The target is a CsgD-family DNA-binding transcriptional regulator from Aureimonas jatrophae, or possibly one domain of it: MQESQRRSEVELPTVEDMRTAWGMTPAESRLAVLMLKPMSLQDASRHLGISIETARTHLKALFAKTQTNRQAELVIRLLATARQ

The starting design is an 82-residue minibinder: DDDDDDEDKKAFWALLESIARALKIYRRLERELKKSKDKKKKKILKKALKEVRKILKKLIKILIKYLKRFDDDDDDWDDDDD

Structure prediction before any mutation:
Amino acid sequence: MQESQRRSEVELPTVEDMRTAWGMTPAESRLAVLMLKPMSLQDASRHLGISIETARTHLKALFAKTQTNRQAELVIRLLATARQ
Amino acid sequence: DDDDDDEDKKAFWALLESIARALKIYRRLERELKKSKDKKKKKILKKALKEVRKILKKLIKILIKYLKRFDDDDDDWDDDDD
Repeated sequence: MQESQRRSEVELPTVEDMRTAWGMTPAESRLAVLMLKPMSLQDASRHLGISIETARTHLKALFAKTQTNRQAELVIRLLATARQ
Repeated sequence: DDDDDDEDKKAFWALLESIARALKIYRRLERELKKSKDKKKKKILKKALKEVRKILKKLIKILIKYLKRFDDDDDDWDDDDD
């Protein structure tokens, strides 16, 4: 908890926080991290080396697990993730 | 030929940090409101929550505009005629 989380007054959630809070798979968590970056889903799929269809499947799973329907809501829910 | 990618990335990160901070404050105020039994303190907390909601609404509108730039299929979710 003490390591890299001391960088700023406001700390973004870590991958581990998001995975634990929402029960994400490793693949879903990799996509979730990229959704917090200024890139499209298509760019994210290229970064991860997966098809756009696979990225959409992960995104739908993230929507289901966070109980959201829109990417903006997903991002907000991820940002609201409590730190462990 | 990319002319503002670095500025957009910095602005997006700052936006996300601002939203995260506002959400943290909002949740803390909600917990304090729920715990409070003092009517005067509740009134102050409700006013504070209203102010933080205004900030969040503005930040979320900006977030939606950024996400529209990244995702062409999901535009017109910005309904800001309040």

The binder's two helices rest against a largely hydrophobic target helix carrying A72, V75, I76, L79 and A80, and also reach the target's L36–S40 and E9–L12 stretches. Every structure and every change in binding here comes from computation, not experiment. Each step edits the parent, meaning the best design so far.

## Step 1: positions 16 and 70

Would L16V + F70I be expected to mature affinity? No, predicted affinity erodes sharply. In the parent, L16 on the first helix packs against target L36 and L79, while F70 on the second covers target P38, M39 and S40. The variant has no reliable pose. Both replacements are smaller and β-branched, so either might leave a gap.

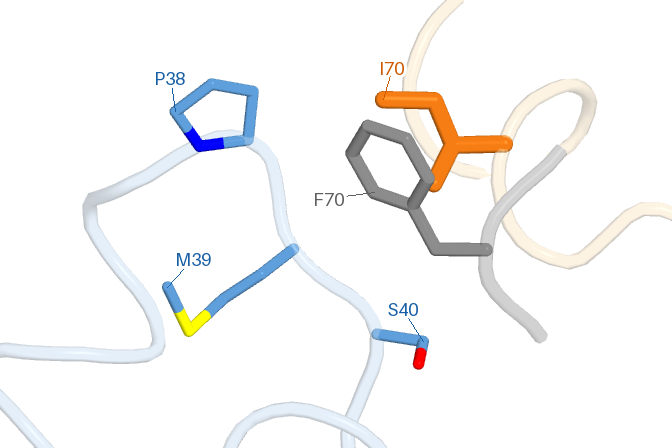
F70I beside target P38, M39 and S40, with the old side chain gray, the new one orange and target residues blue. Here and below, any dashes link polar atoms that lie close in one sampled model; some don't hold up in repeat predictions, and the text doesn't count them.

## Step 2: positions 18, 60, 70 and 77

Does predicted binding drop with S18I + I60D + F70L + W77Y? Yes, steeply, and no convincing complex forms. Binder S18 has no steady contact and W77 only grazes target R70, but I60 and F70 both pack into the interface. A charged aspartate against the target's hydrophobic I76 is a plausible culprit, though four simultaneous edits leave that open.

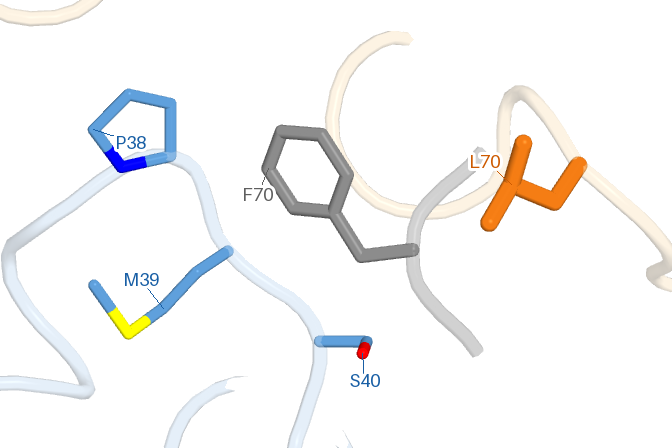
F70L near target P38, M39 and S40, with the variant laid onto the parent's pose.

## Step 3: positions 12 and 77

Is binding modelled as tighter or looser after F12Y + W77Q? Neither, really. On the first helix, tyrosine keeps phenylalanine's packing on target K37 and P38, and adds packing on target L36 and a hydrogen bond to its backbone. Binder Q77 loses the faint touch on target R70. An extra hydrogen bond does not guarantee progress, and the parent stays.

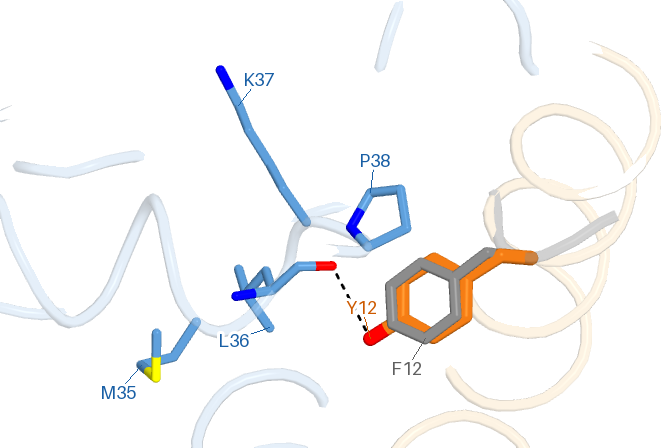
F12Y beside target M35, L36, K37 and P38.

## Step 4: positions 13 and 63

Would W13D + L63I count as affinity-maturing? No, computed affinity falls, and the pose becomes uncertain. The parent's W13 packs on target L12, and its L63 sits against target A72, V75 and I76. Aspartate trades a large ring for a charge, while isoleucine moves the branch toward the backbone. Either could spoil the fit.

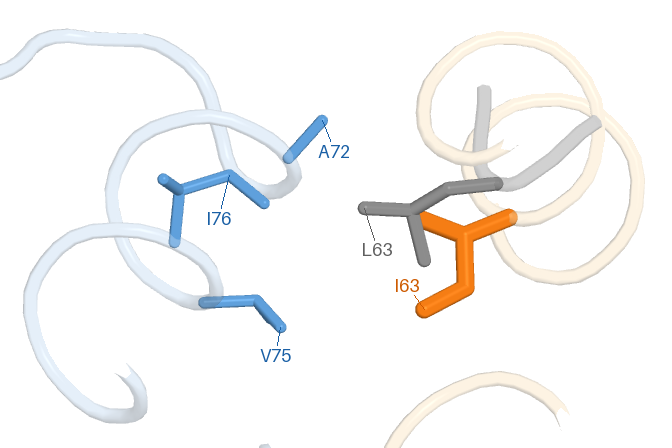
L63I beside target A72, V75 and I76.

## Step 5: positions 21, 23, 27 and 64

Judge R21Q + L23W + R27K + I64R: does predicted binding drop? Yes, heavily, leaving no dependable pose. Glutamine cannot keep R21's salt bridge to target E9, and lysine may miss R27's hydrogen bond to the backbone of target A80. Tryptophan may crowd the spot where L23 meets target L79 and A80, and R64 brings charge near target A72. The blame cannot be apportioned.

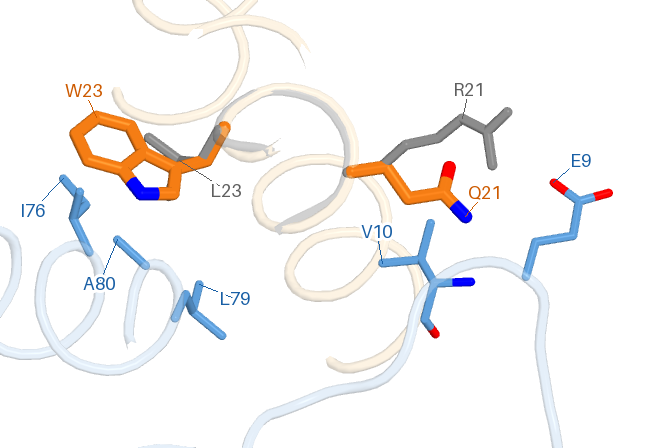
L23W and R21Q near target E9, V10, I76, L79 and A80, with the variant laid onto the parent's pose.

## Step 6: position 20

Should we expect tighter or looser binding after A20I? Much looser, with no trustworthy placement on the target. The first helix's A20 lies just within reach of target V10, L12 and L79. This edit comes alone, so the loss belongs to it. Alanine probably occupies a space too shallow for isoleucine.

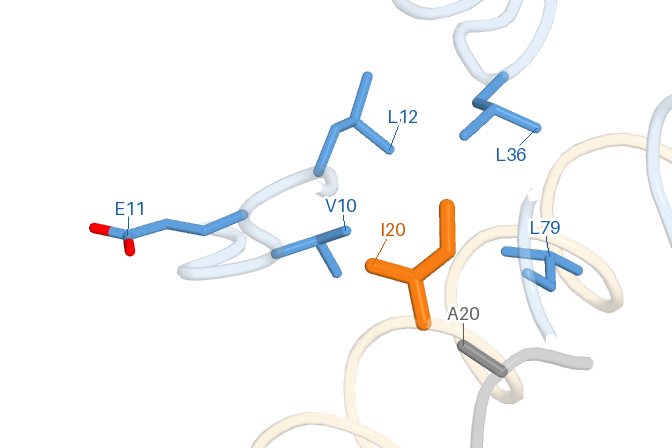
A20I among target V10, E11, L12, L36 and L79.

## Step 7: positions 19 and 27

Is I19V + R27T predicted to mature affinity? No, it erodes it severely, and the complex is unresolved. Binder I19 packs on target L79, and R27 hydrogen-bonds to the backbone of target A80. Both replacements are shorter, which may weaken the first helix's hold on this end of the target helix.

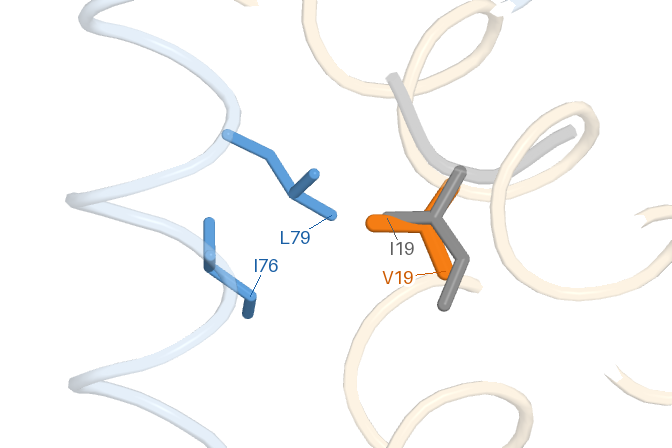
I19V beside target I76 and L79.

## Step 8: positions 17 and 70

Does modelled binding drop with E17Q + F70I? No, it climbs, and this becomes the parent. On the first helix, E17 only brushes target V10 and L12, whereas Q17 packs on L12. Shedding a negative charge may help near the target's acidic E9 and E11. Binder I70 keeps F70's contacts with target P38, M39 and S40. Since isoleucine is tolerated here, L16V becomes the likelier cause of step 1's loss.

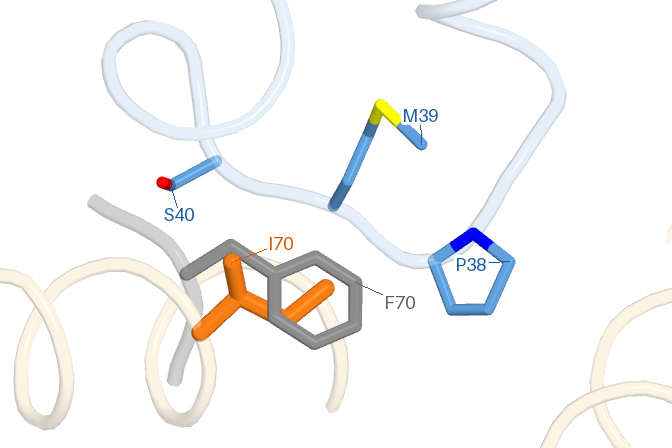
F70I beside target P38, M39 and S40.

## Step 9: positions 27, 71, 76 and 77

Tighter or looser predicted binding after R27F + D71N + D76V + W77Y? Tighter, and all four are carried forward. Binder F27 gives up arginine's hydrogen bond but still packs on target A80. At the second helix's end, D71 only skims target Q71; N71 hydrogen-bonds to it and to the backbone of target L41, and packs on target S40.

In the binder's tail, V76 replaces a faint contact with target Q42 by packing on target L41 and L59, while Y77 moves from target L41 to K60 and F63. The pose shifts too: binder I19 gains target I76, and I70 loses target P38. Trading acidic side chains for neutral ones that fit may help, but no edit earns sole credit.

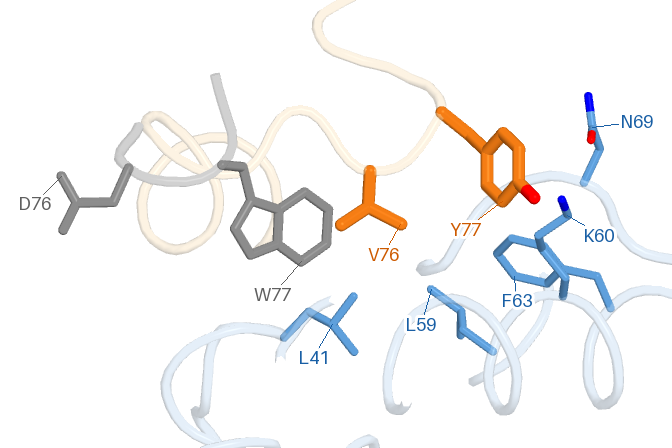
W77Y and D76V near target L41, L59, K60, F63 and N69, with the old binder laid onto the new pose.

## Step 10: positions 4, 13, 48 and 60

Would D4E + W13S + A48L + I60V be considered affinity-maturing? No, predicted affinity stays flat, so none is kept. Binder positions 4 and 48 have no steady contacts, and V60 still packs on target I76. Serine loses W13's packing on target L12, and binder F27 and Y77 slip off target A80 and F63. The tryptophan appears dispensable in this parent.

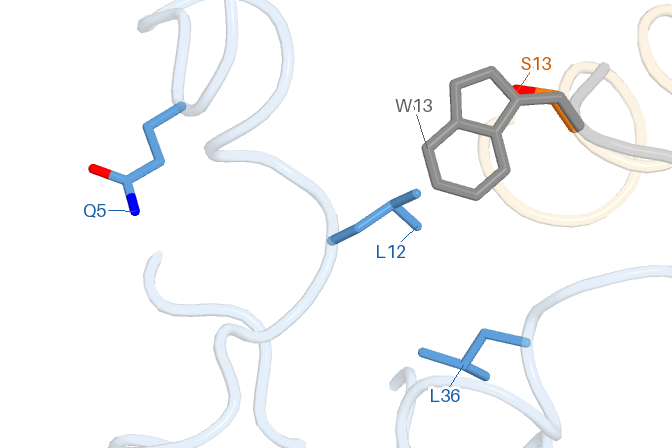
W13S near target Q5, L12 and L36.

## Step 11: position 12

Judge F12W: does computed binding drop? No, it holds steady, and F12 stays. Tryptophan keeps the packing on target L36, K37 and P38 and, like tyrosine earlier, hydrogen-bonds to the L36 backbone. Meanwhile binder K9 loses target P38, and Y77 loses target F63. All three aromatic rings seem to serve about equally.

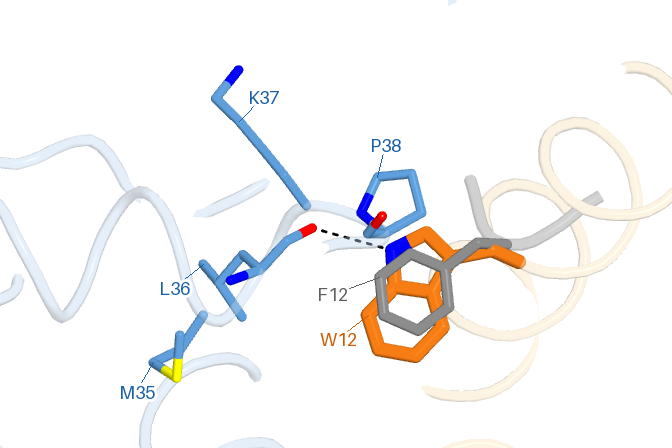
F12W beside target M35, L36, K37 and P38.

## Step 12: position 64

Is predicted binding tighter or looser after I64T? Tighter, giving a new parent. On the second helix, I64 packs on target A72, which the smaller threonine only grazes, and binder R21 loses its packing on target V10. The contacts do not explain the gain, though relief of crowding is possible.

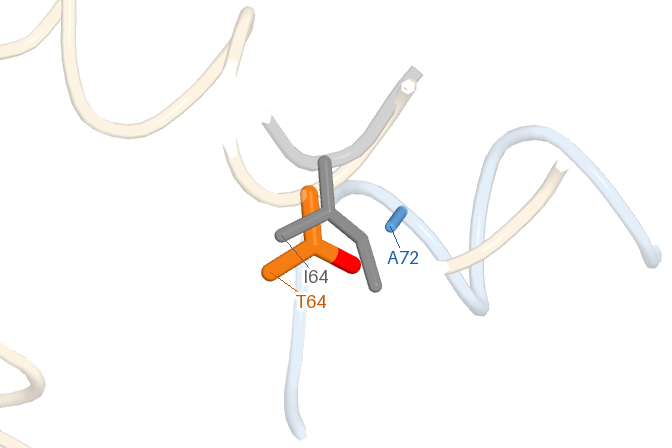
I64T beside target A72.

## Step 13: positions 17 and 63

Would Q17H + L63Y be expected to mature affinity? No, the predicted loss is large. Histidine keeps Q17's packing on target E9 and V10 but lacks its hydrogen bond to the V10 backbone. Binder Y63 meets target A72 and V75 as leucine does, yet the pose shifts, separating binder L23 from target A80 and V76 from target L59. The lost bond, the bulky ring or both could be responsible.

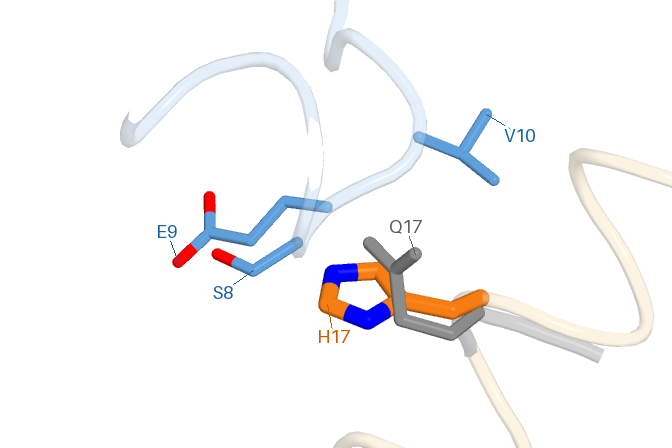
Q17H beside target S8, E9 and V10.

## Step 14: positions 60 and 78

Does predicted binding drop with I60N + D78T? No, it rises, and both edits join the parent. Binder N60 still packs on target I76, so this position accepts a neutral polar side chain. Position 78 in the tail has no steady contact either way. Binder W13 moves from target L12 to P38, while L16 and Q17 lose packing on target L36 and E9, respectively. These contacts offer no clear reason for the improvement.

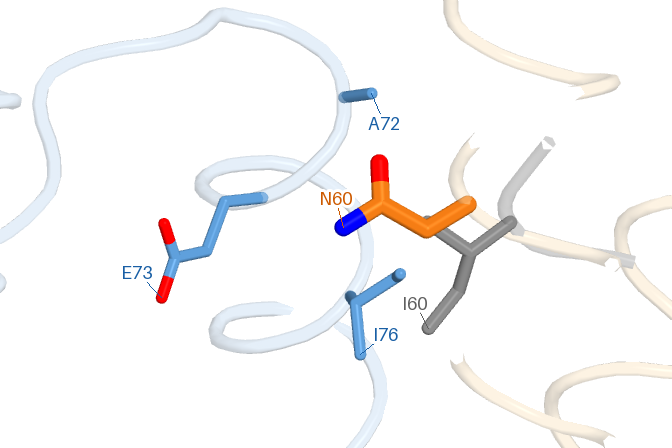
I60N beside target A72, E73 and I76.

## Step 15: positions 19 and 82

Tighter or looser in the model after I19V + D82Q? About the same, so the parent stands. Valine preserves I19's packing on target I76 and L79, and the binder's last residue has no steady contact before or after. This points toward R27T as the trouble in step 7, although the parent has changed since then.

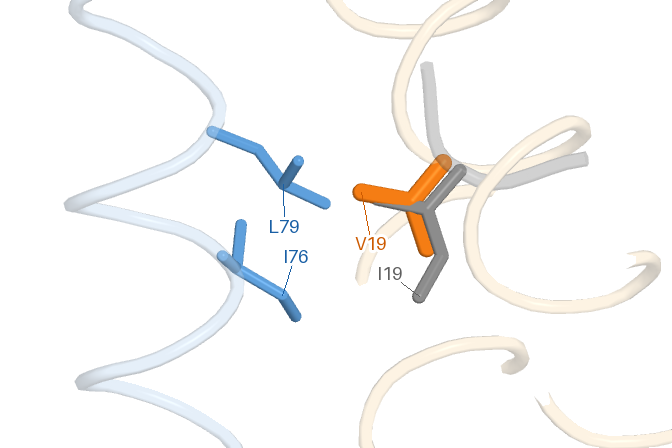
I19V beside target I76 and L79.

## Step 16: positions 16 and 67

Is L16P + L67K predicted to be affinity-maturing? No, affinity erodes badly. Proline, like the parent's L16, touches target L36 and L79 only lightly, but it tends to disrupt helices. Binder K67 gains hydrogen bonds to target Q71 and the M35 backbone while losing leucine's packing on target A72. The pose shifts, and binder F12, Q17 and D81 lose contacts with target L36, V10 and R70, respectively. The new bonds apparently cannot offset the disturbance.

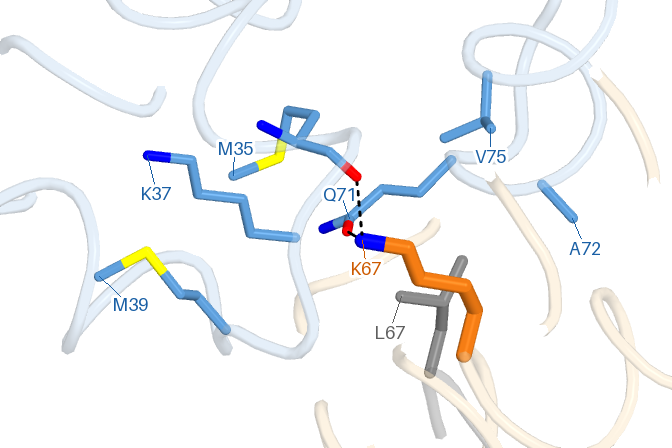
L67K among target M35, K37, M39, Q71, A72 and V75.

## Step 17: positions 51 and 55

Judge E51K + I55L: does expected binding drop? No, it stays level, and neither edit is kept. Both positions lie on the second helix without steady target contacts, which probably explains why even a charge reversal matters little. Elsewhere, binder T78 picks up target F63, while Q17 loses packing on target V10 and D81 its salt bridge to target R70.

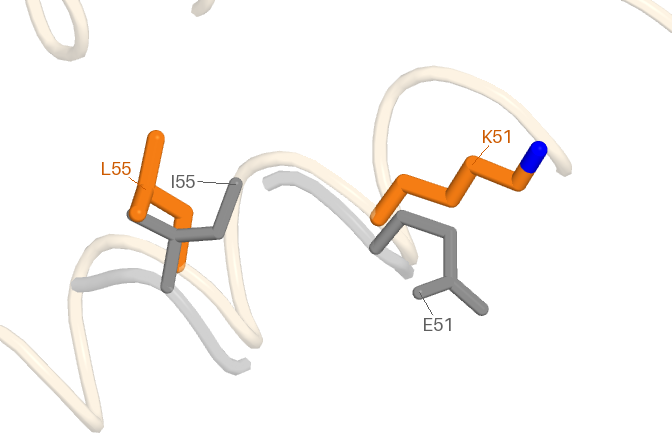
E51K and I55L, with no target residue close enough to be drawn.

## What this target wants

The best design is that of step 14, carrying E17Q + R27F + I60N + I64T + F70I + D71N + D76V + W77Y + D78T. Its interface is modelled with confidence, and it is predicted to bind far better than the start.

Its sequence is: DDDDDDEDKKAFWALLQSIARALKIYFRLERELKKSKDKKKKKILKKALKEVRKILKKLNKILTKYLKRINDDDDVYTDDDD

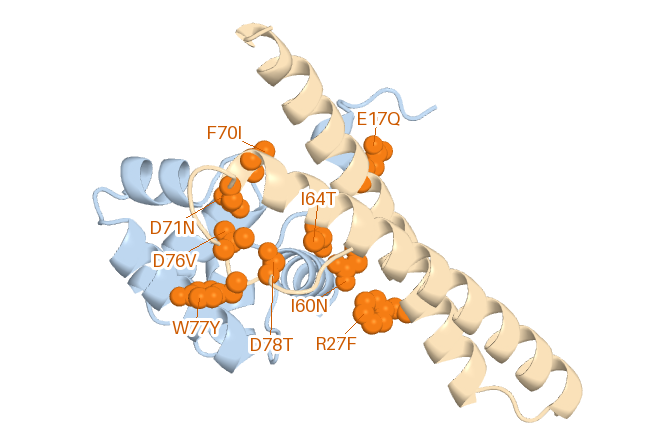
The whole final complex, with the target pale blue, the binder pale orange and side chains that differ from the start as orange spheres.

The predictions favor hydrophobic packing along the target's A72–A80 helix, supplied by binder I19 (or valine), L23, F27, L63 and L67. Beside these, position 60 accepts isoleucine, valine or asparagine, and 64 prefers threonine to isoleucine. An aromatic at binder 12 covers target L36–P38, and I70 covers target M39 and S40.

Around this core, the predictions favor neutral amides: binder Q17 hydrogen-bonds to target E9, and N71 to target Q71 and the L41 backbone. In the final model, the binder's tail adds salt bridges from D74 to target R56 and from D81 to target R70, whereas V76 and Y77 are no longer among the main contacts.

The clearest thing to avoid is bulk at binder position 20. Replacing L16, L23, L63 or L67 also looks risky, though those edits always come with others. Extra hydrogen bonds alone bring no assured gain in predicted affinity.